Mutating a minibinder against a bacterial transcriptional regulator

The target is a bacterial transcriptional regulatory protein, or possibly one domain of it. The binding site is mostly helical and brings together residues near the target's N-terminus with others much farther along the chain.

Target sequence: MTESDTTKSQTLAAFLGLRGLIVDGTLAPGARVSEPLIVERFGVSRTPARAALAQLAEEGLLAKREKSGYEVKSYTEKDVFQAIEIRGILEGMAARLAADRDVPAATLQKMDSVVLELDDVVGRLTTDSEQTEYVHLNNEFHRLLLDASDSEMLAMSLDRIKALPFGSPNAFVESLTLNHGAVKKVLIMAQEQHRAIVECIRAGNATRAERLAHEHSFCAARYLQLLRAKDEPIPWIAEKAKRASRK

The binder is a 73-residue minibinder with three helices.

Starting sequence: SMTDEALETIRQVLEALQESLEEYIERGKDTTEVRNLMEWIRMQRDAFRRGEGTPKALRLLKAILIHLRRYGM

Backbone model:
Amino acid sequence: MTESDTTKSQTLAAFLGLRGLIVDGTLAPGARVSEPLIVERFGVSRTPARAALAQLAEEGLLAKREKSGYEVKSYTEKDVFQAIEIRGILEGMAARLAADRDVPAATLQKMDSVVLELDDVVGRLTTDSEQTEYVHLNNEFHRLLLDASDSEMLAMSLDRIKALPFGSPNAFVESLTLNHGAVKKVLIMAQEQHRAIVECIRAGNATRAERLAHEHSFCAARYLQLLRAKDEPIPWIAEKAKRASRK
Amino acid sequence: SMTDEALETIRQVLEALQESLEEYIERGKDTTEVRNLMEWIRMQRDAFRRGEGTPKALRLLKAILIHLRRYGM
Repeated sequence: MTESDTTKSQTLAAFLGLRGLIVDGTLAPGARVSEPLIVERFGVSRTPARAALAQLAEEGLLAKREKSGYEVKSYTEKDVFQAIEIRGILEGMAARLAADRDVPAATLQKMDSVVLELDDVVGRLTTDSEQTEYVHLNNEFHRLLLDASDSEMLAMSLDRIKALPFGSPNAFVESLTLNHGAVKKVLIMAQEQHRAIVECIRAGNATRAERLAHEHSFCAARYLQLLRAKDEPIPWIAEKAKRASRK
Repeated sequence: SMTDEALETIRQVLEALQESLEEYIERGKDTTEVRNLMEWIRMQRDAFRRGEGTPKALRLLKAILIHLRRYGM
């Protein structure tokens, strides 16, 4: 491994590690994050630490401070619900566009296969290893839906939203540890929605495909409600989420 | 201090990271970035086996695992 490869590997490692700490709440909204802190905490060199911080700021997870350094960007519950709605509108459009074109048979077959694999994973979902498999397969379904739409503009727009900790289709999978039964019911319903979306695309039913994909995005809102029912903090939202829950 | 418990934790974290990345490669996410990260993780495993691993490296490995379980690559 060359010196350049080592620096690039440390940049990716620091980026992923910092993002992990933001998502799980170890680095709370408003927390100061600096180059020296990351070097001290992770043992990476200054150059990869600086690059990772800049990349996270570009993605909206950090905000550059006026004086120097960065802080974890604060988002409100309103921001989270708006991001969920925007994603739903954009994915609804993707489903509509897909239903209005001749989607390659291979793409539809891959979507069918992913839904079947997800059915099996959801039925077995009990541990961290199954959660990882769910995350991968769910990401693949949404990527295939976007591919079927043949829209670079939708892909670019959704990538921006999904970079945020709460903007990914998988943002609330962690809540499985809090209420396995209730979360599993939402996941089973989501599978019926996945199946119906693919059926609508195959049939060319663009209006229904759009409505189903839009509605499907609100599975994230249901996960959030389960967390609030348990009075659990959401890591990327300020600790006074109940104060921020209005409007 | 490298207690038996600490050594088991390190092994479990490294194993989980390896399994997670292998799954991404199996499902068609075999990119230069994923391969470089796997190589870096293998280097960390070797360092821990030689007694050269650090708490800082372990903290980073744990944080990466959190990301992979939540976001994927």

All the structures and effects on binding described here are computed predictions, and none comes from a laboratory measurement. Each variant is made from the best design so far, called the incumbent, and is compared with it. Mutations are always in the binder.

What happens when the starting design takes L60→K + H67→I, both in helix 3? The variant scores far below the start, which remains the incumbent. Originally, binder L60 rests against target A13 and F42, and binder H67 against target L16 and R19. The mutant cannot be placed reliably on the target, so its contacts are unknown. Burying a charged lysine among nonpolar residues is a plausible cause, but the isoleucine may share the blame.

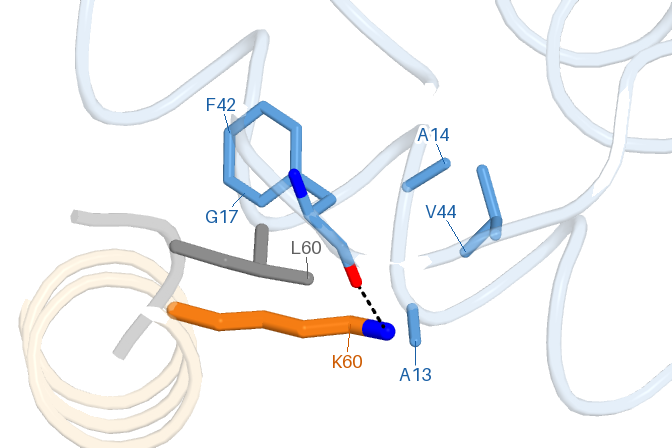
L60→K is shown with the old side chain in gray, the new one in orange, and target residues including A13, G17 and F42 in blue. The close-ups each come from a single predicted structure, whose polar contacts are dashed; the text goes by what most predictions agree on, which may be fewer bonds.

How does A63→Q, in helix 3, fare? It is predicted to diminish binding and is dropped. The small alanine fits against target G17, L21 and F42. Glutamine reaches target G20 and hydrogen-bonds to D24, but leaves F42. Contacts elsewhere disappear too, including the salt bridge from binder R27 to target E117. The longer side chain probably shifts a closely seated helix, at a cost the new hydrogen bond does not repay.

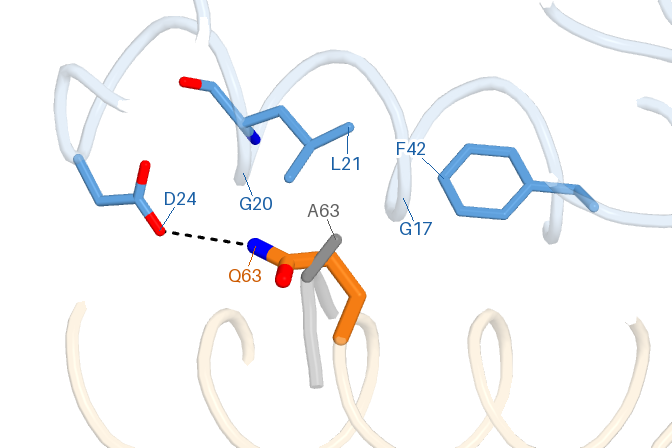
A63→Q is shown with target G17, G20, L21, D24 and F42.

What comes of pairing helix 2 and helix 3 mutations in L37→F + H67→S? This variant scores above the incumbent and replaces it, so both mutations carry forward. Leucine touches target L12 and A13, while the broader phenylalanine ring also covers S9 and L16. Histidine only leans on target L16 and R19, whereas serine hydrogen-bonds to R19 and to the backbone of L16.

Other contacts rearrange: binder E26 gains a salt bridge with target R143, binder K29 no longer sits near that like charge, and binder R27 loses its bridge to target E117. Fuller packing and new hydrogen bonds could both help, and neither mutation can be credited alone.

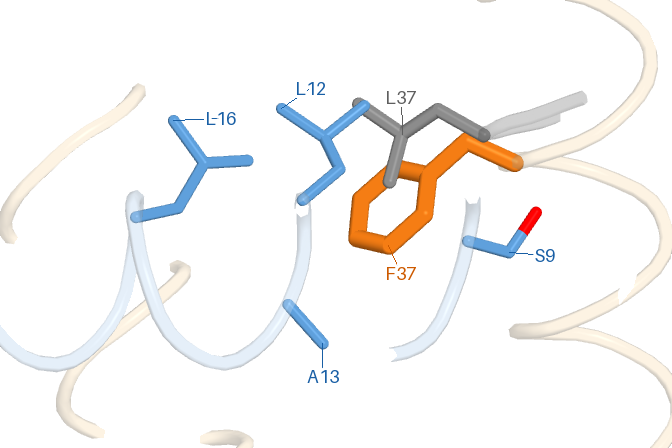
L37→F is shown with target S9, L12, A13 and L16, with the old binder laid onto the new pose.

What is the effect of R59→A + L68→W, in helix 3? Predicted binding is essentially unchanged, and the incumbent stays. Alanine gives up the arginine's hydrogen bond to the backbone of target R41 and only grazes R41 and F42. Leucine touches target L16, but tryptophan finds no lasting partner. Meanwhile, binder E23 takes over from E26 in bridging to target R143, and binder R27 pairs with target D147. The lost contacts may be minor, or these gains may offset them.

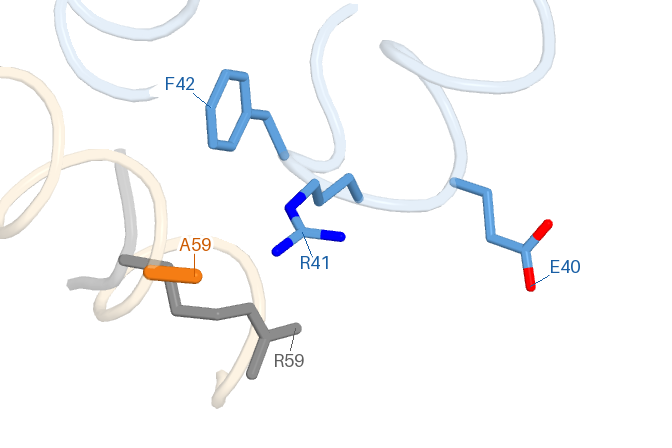
R59→A is shown with target E40, R41 and F42.

Where does I66→N, in helix 3, leave the design? It scores level with the incumbent and is not kept. Isoleucine lies against target G20 and D24, while asparagine hydrogen-bonds to D24 and the G20 backbone. Binder A63 also loses touch with target L21. Polar bonding appears to be a roughly even trade for nonpolar contact here.

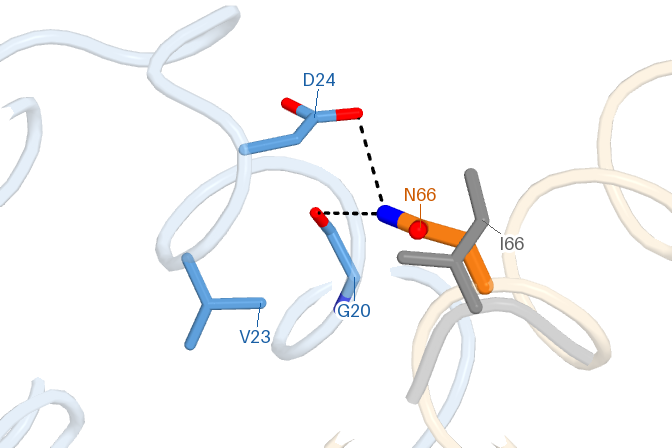
I66→N is shown with target G20, V23 and D24.

How does the design respond to R70→H, near the end of helix 3? The mutation is predicted to boost binding, and this variant becomes the incumbent. Arginine touches target V23 and forms a salt bridge with E174. Histidine keeps both neighbors, nestles against target P165, S168 and W236, and hydrogen-bonds to E174 and the P165 backbone. Nearby, binder I66 gains contact with target V23, and binder S67 settles against target R19. A compact ring that both packs and hydrogen-bonds seems to suit this spot better than a long, flexible charged chain.

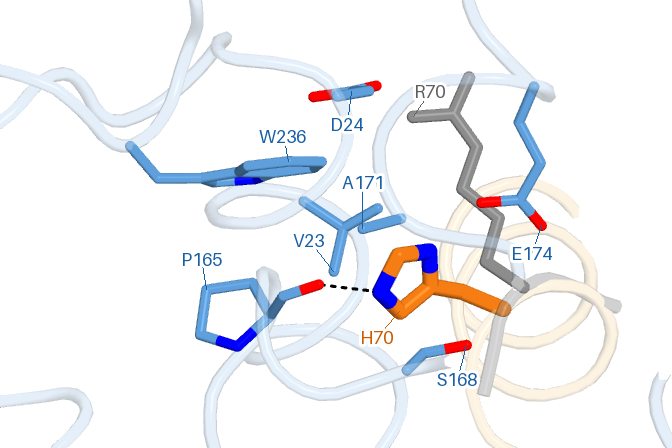
R70→H is shown with target residues including V23, P165, S168, E174 and W236.

What does I64→R do in helix 3? It is predicted to diminish binding sharply and is discarded. Isoleucine sits on the nonpolar side chains of target A13 and L16. With arginine, no dependable arrangement of the complex emerges. The likely difficulty is that this patch offers nothing to compensate a large buried charge.

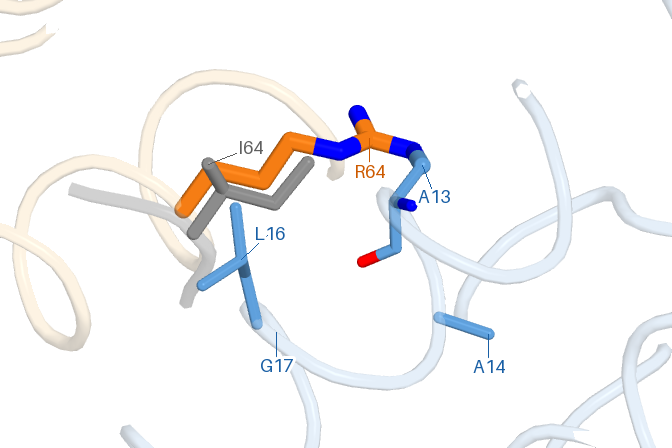
I64→R is shown with target A13, A14, L16 and G17.

What about I64→T at the same position? This variant scores about even with the incumbent, which keeps its isoleucine. Threonine holds on to target L16 but loses A13, while binder R59 gains contact with target F42. Threonine is uncharged and, like isoleucine, branches close to the backbone, which may let it serve as a smaller substitute.

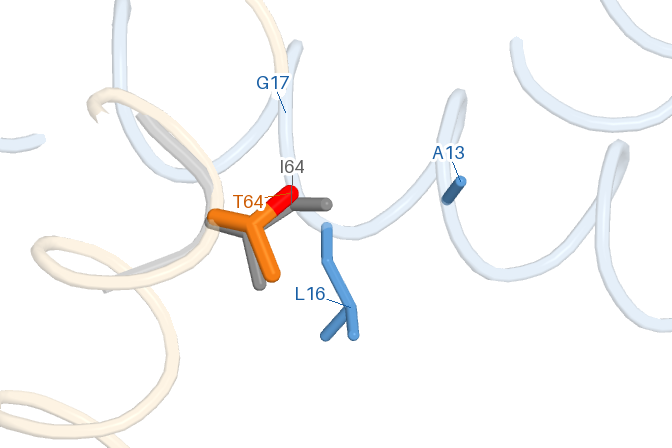
I64→T is shown with target A13, L16 and G17.

How does K56→M, early in helix 3, compare? Predicted binding hardly moves, so lysine stays. Lysine lies along target E40, R41, F42 and G43, making both a salt bridge and a backbone hydrogen bond with E40. Methionine loses E40 but keeps the rest. The E40 links apparently add little, as is common for charge pairs that compete with water.

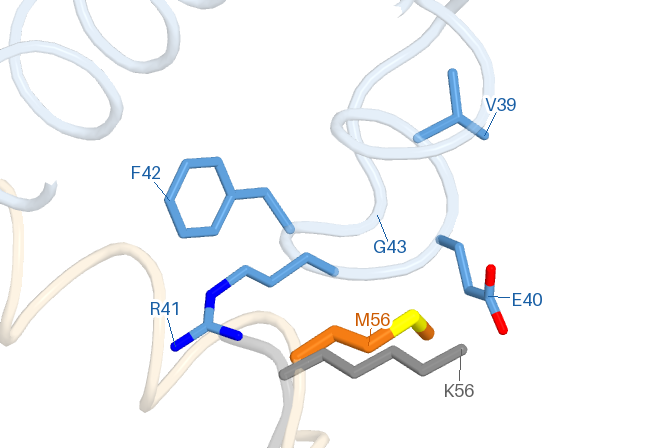
K56→M is shown with target V39, E40, R41, F42 and G43.

What follows from E23→D, in helix 1? The result is a near tie, and the incumbent stands. Glutamate touches target R143, and the shorter aspartate keeps that contact while adding a salt bridge. Because R143 already pairs with binder E26, another acidic partner may have little to offer.

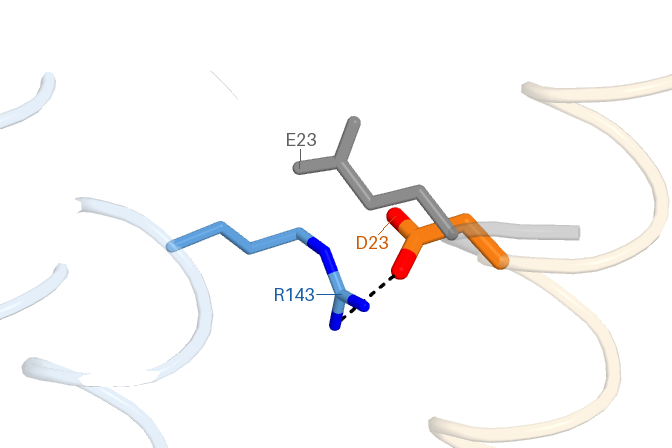
E23→D is shown with target R143.

How does M43→F + I64→Y, spanning helices 2 and 3, turn out? The pair scores below the incumbent and is set aside. Binder M43 only brushes target M1, and phenylalanine makes no stable contact. Tyrosine keeps the isoleucine's contacts with target A13 and L16 and adds G17. However, binder F37 loses target S9, and binder W40 loses target M1 and Q10. The bulky tyrosine may wedge helix 2 away, though the mutation within that helix could also be responsible.

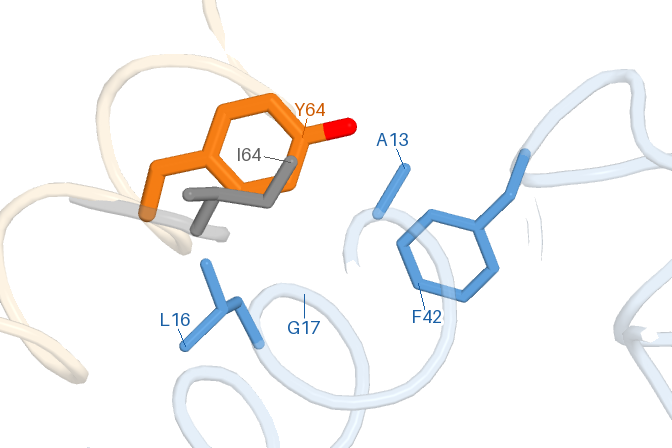
I64→Y is shown with target A13, L16, G17 and F42.

What results from M43→Y + S67→E? Together they are predicted to diminish binding, and neither is kept. Tyrosine loses the methionine's faint touch on target M1 and finds no steady replacement. Glutamate forms a salt bridge with target R19 but lacks the serine's hydrogen bond to the L16 backbone. Elsewhere, binder K56 loses its bridge to target E40, and like charges approach each other: binder E23 nears target E140, and binder R27 nears target R143. These changes suggest that the binder shifts into a less favorable position.

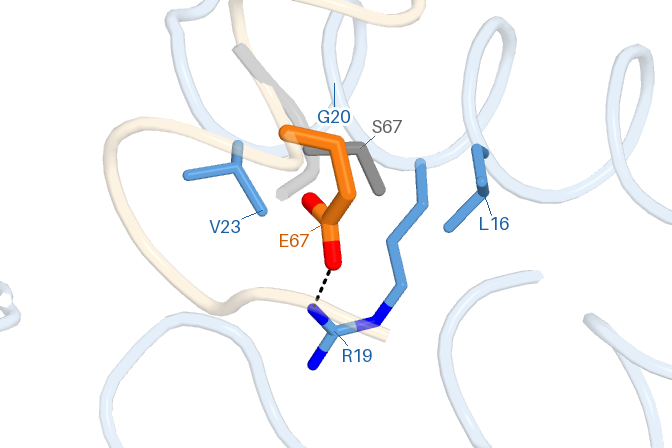
S67→E is shown with target L16, R19, G20 and V23.

And what does S67→E do alone? It scores far below the incumbent, so serine stays. Serine fits against target L16 and R19 and hydrogen-bonds to both, whereas the glutamate variant yields no trustworthy binding geometry. Glutamate is probably hard to accommodate so close to the target's backbone, even with an arginine nearby. The contacts do not explain why the loss is milder alongside M43→Y.

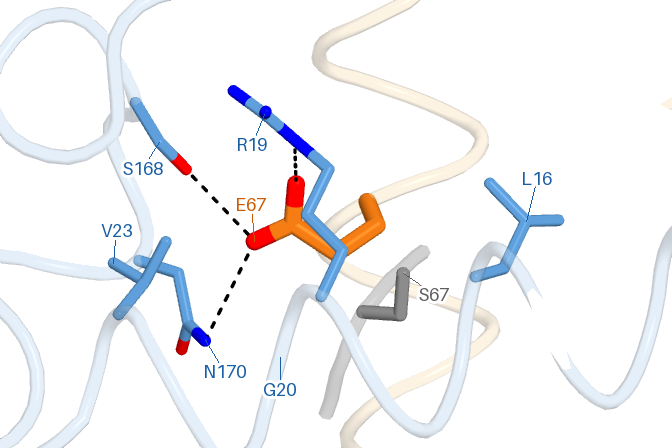
S67→E is shown with target L16, R19, G20, V23, S168 and N170.

Where does I66→K land? It scores on a par with the incumbent and is not adopted. Isoleucine touches target G20, V23 and D24, while lysine keeps only D24 and forms a salt bridge with it. Among other shifts, the backbone of binder M73 gains a hydrogen bond to target R19, and binder Y71 loses target K162. As with asparagine, a polar link to D24 seems to balance the lost packing.

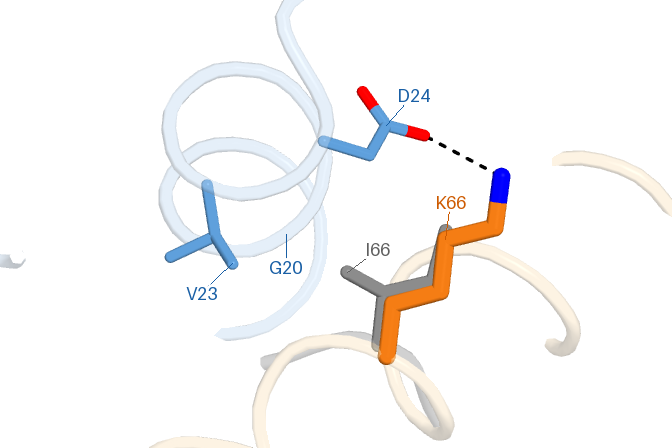
I66→K is shown with target G20, V23 and D24.

What happens with E19→G + E23→S, both in helix 1? Predicted binding stays about the same, and the incumbent is retained. Glycine removes the hydrogen bond and packing between binder E19 and target H136. Serine only skims target R143, where binder E23 makes fuller contact. These helix 1 contacts therefore appear to contribute little.

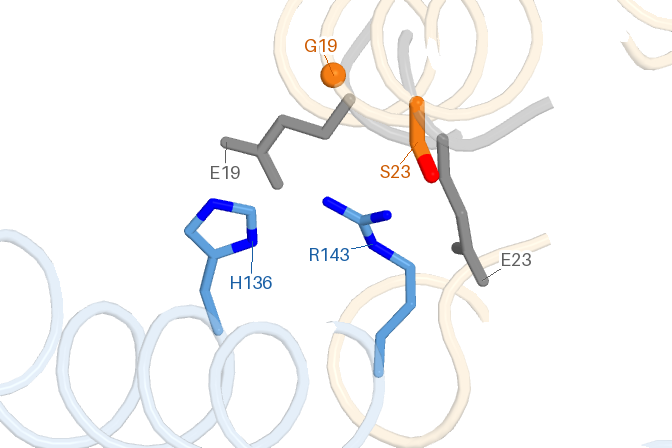
E19→G + E23→S is shown with target H136 and R143.

The best design overall carries L37→F + H67→S + R70→H. It scores far above the start, and its interface is predicted with confidence.

Final sequence: SMTDEALETIRQVLEALQESLEEYIERGKDTTEVRNFMEWIRMQRDAFRRGEGTPKALRLLKAILISLRHYGM

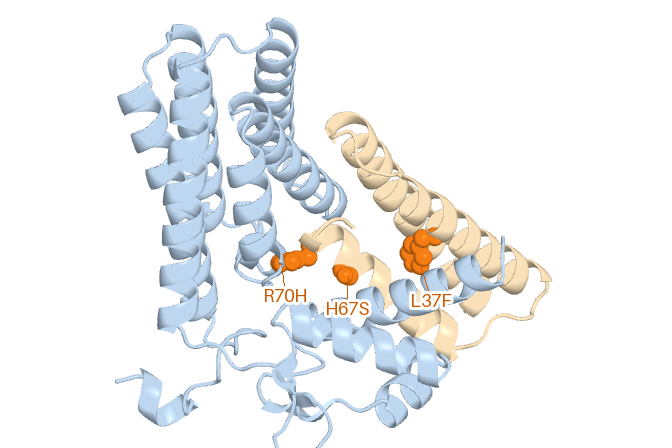
The final complex is shown with the target in pale blue, the binder in pale orange, and the side chains that differ from the start as orange spheres.

The predictions favor a binder whose helices 2 and 3 fit closely against the target stretch from S9 to D24, with helix 3 also reaching target F42 and P165. On helix 2, aromatic F37 and W40 cover the surface around target S9 and A13. On helix 3, the favored side chains are a nonpolar leucine at 60, a small alanine at 63, a modestly sized uncharged residue at 64, a small hydrogen-bonding serine at 67, and a histidine at 70 that both packs and hydrogen-bonds. Support for F37 and L60 comes from paired mutations, and support for W40 from contacts alone.

There is more freedom at binder positions 19, 23, 56, 59, 66 and 68, where the substitutions tried leave predicted binding about level. The predictions argue against arginine at 64, glutamate at 67 and glutamine at 63, and less certainly against lysine at 60 and tyrosine at 64. On this target, they favor preserving the close fit of helix 3 over adding a salt bridge or hydrogen bond that disturbs it.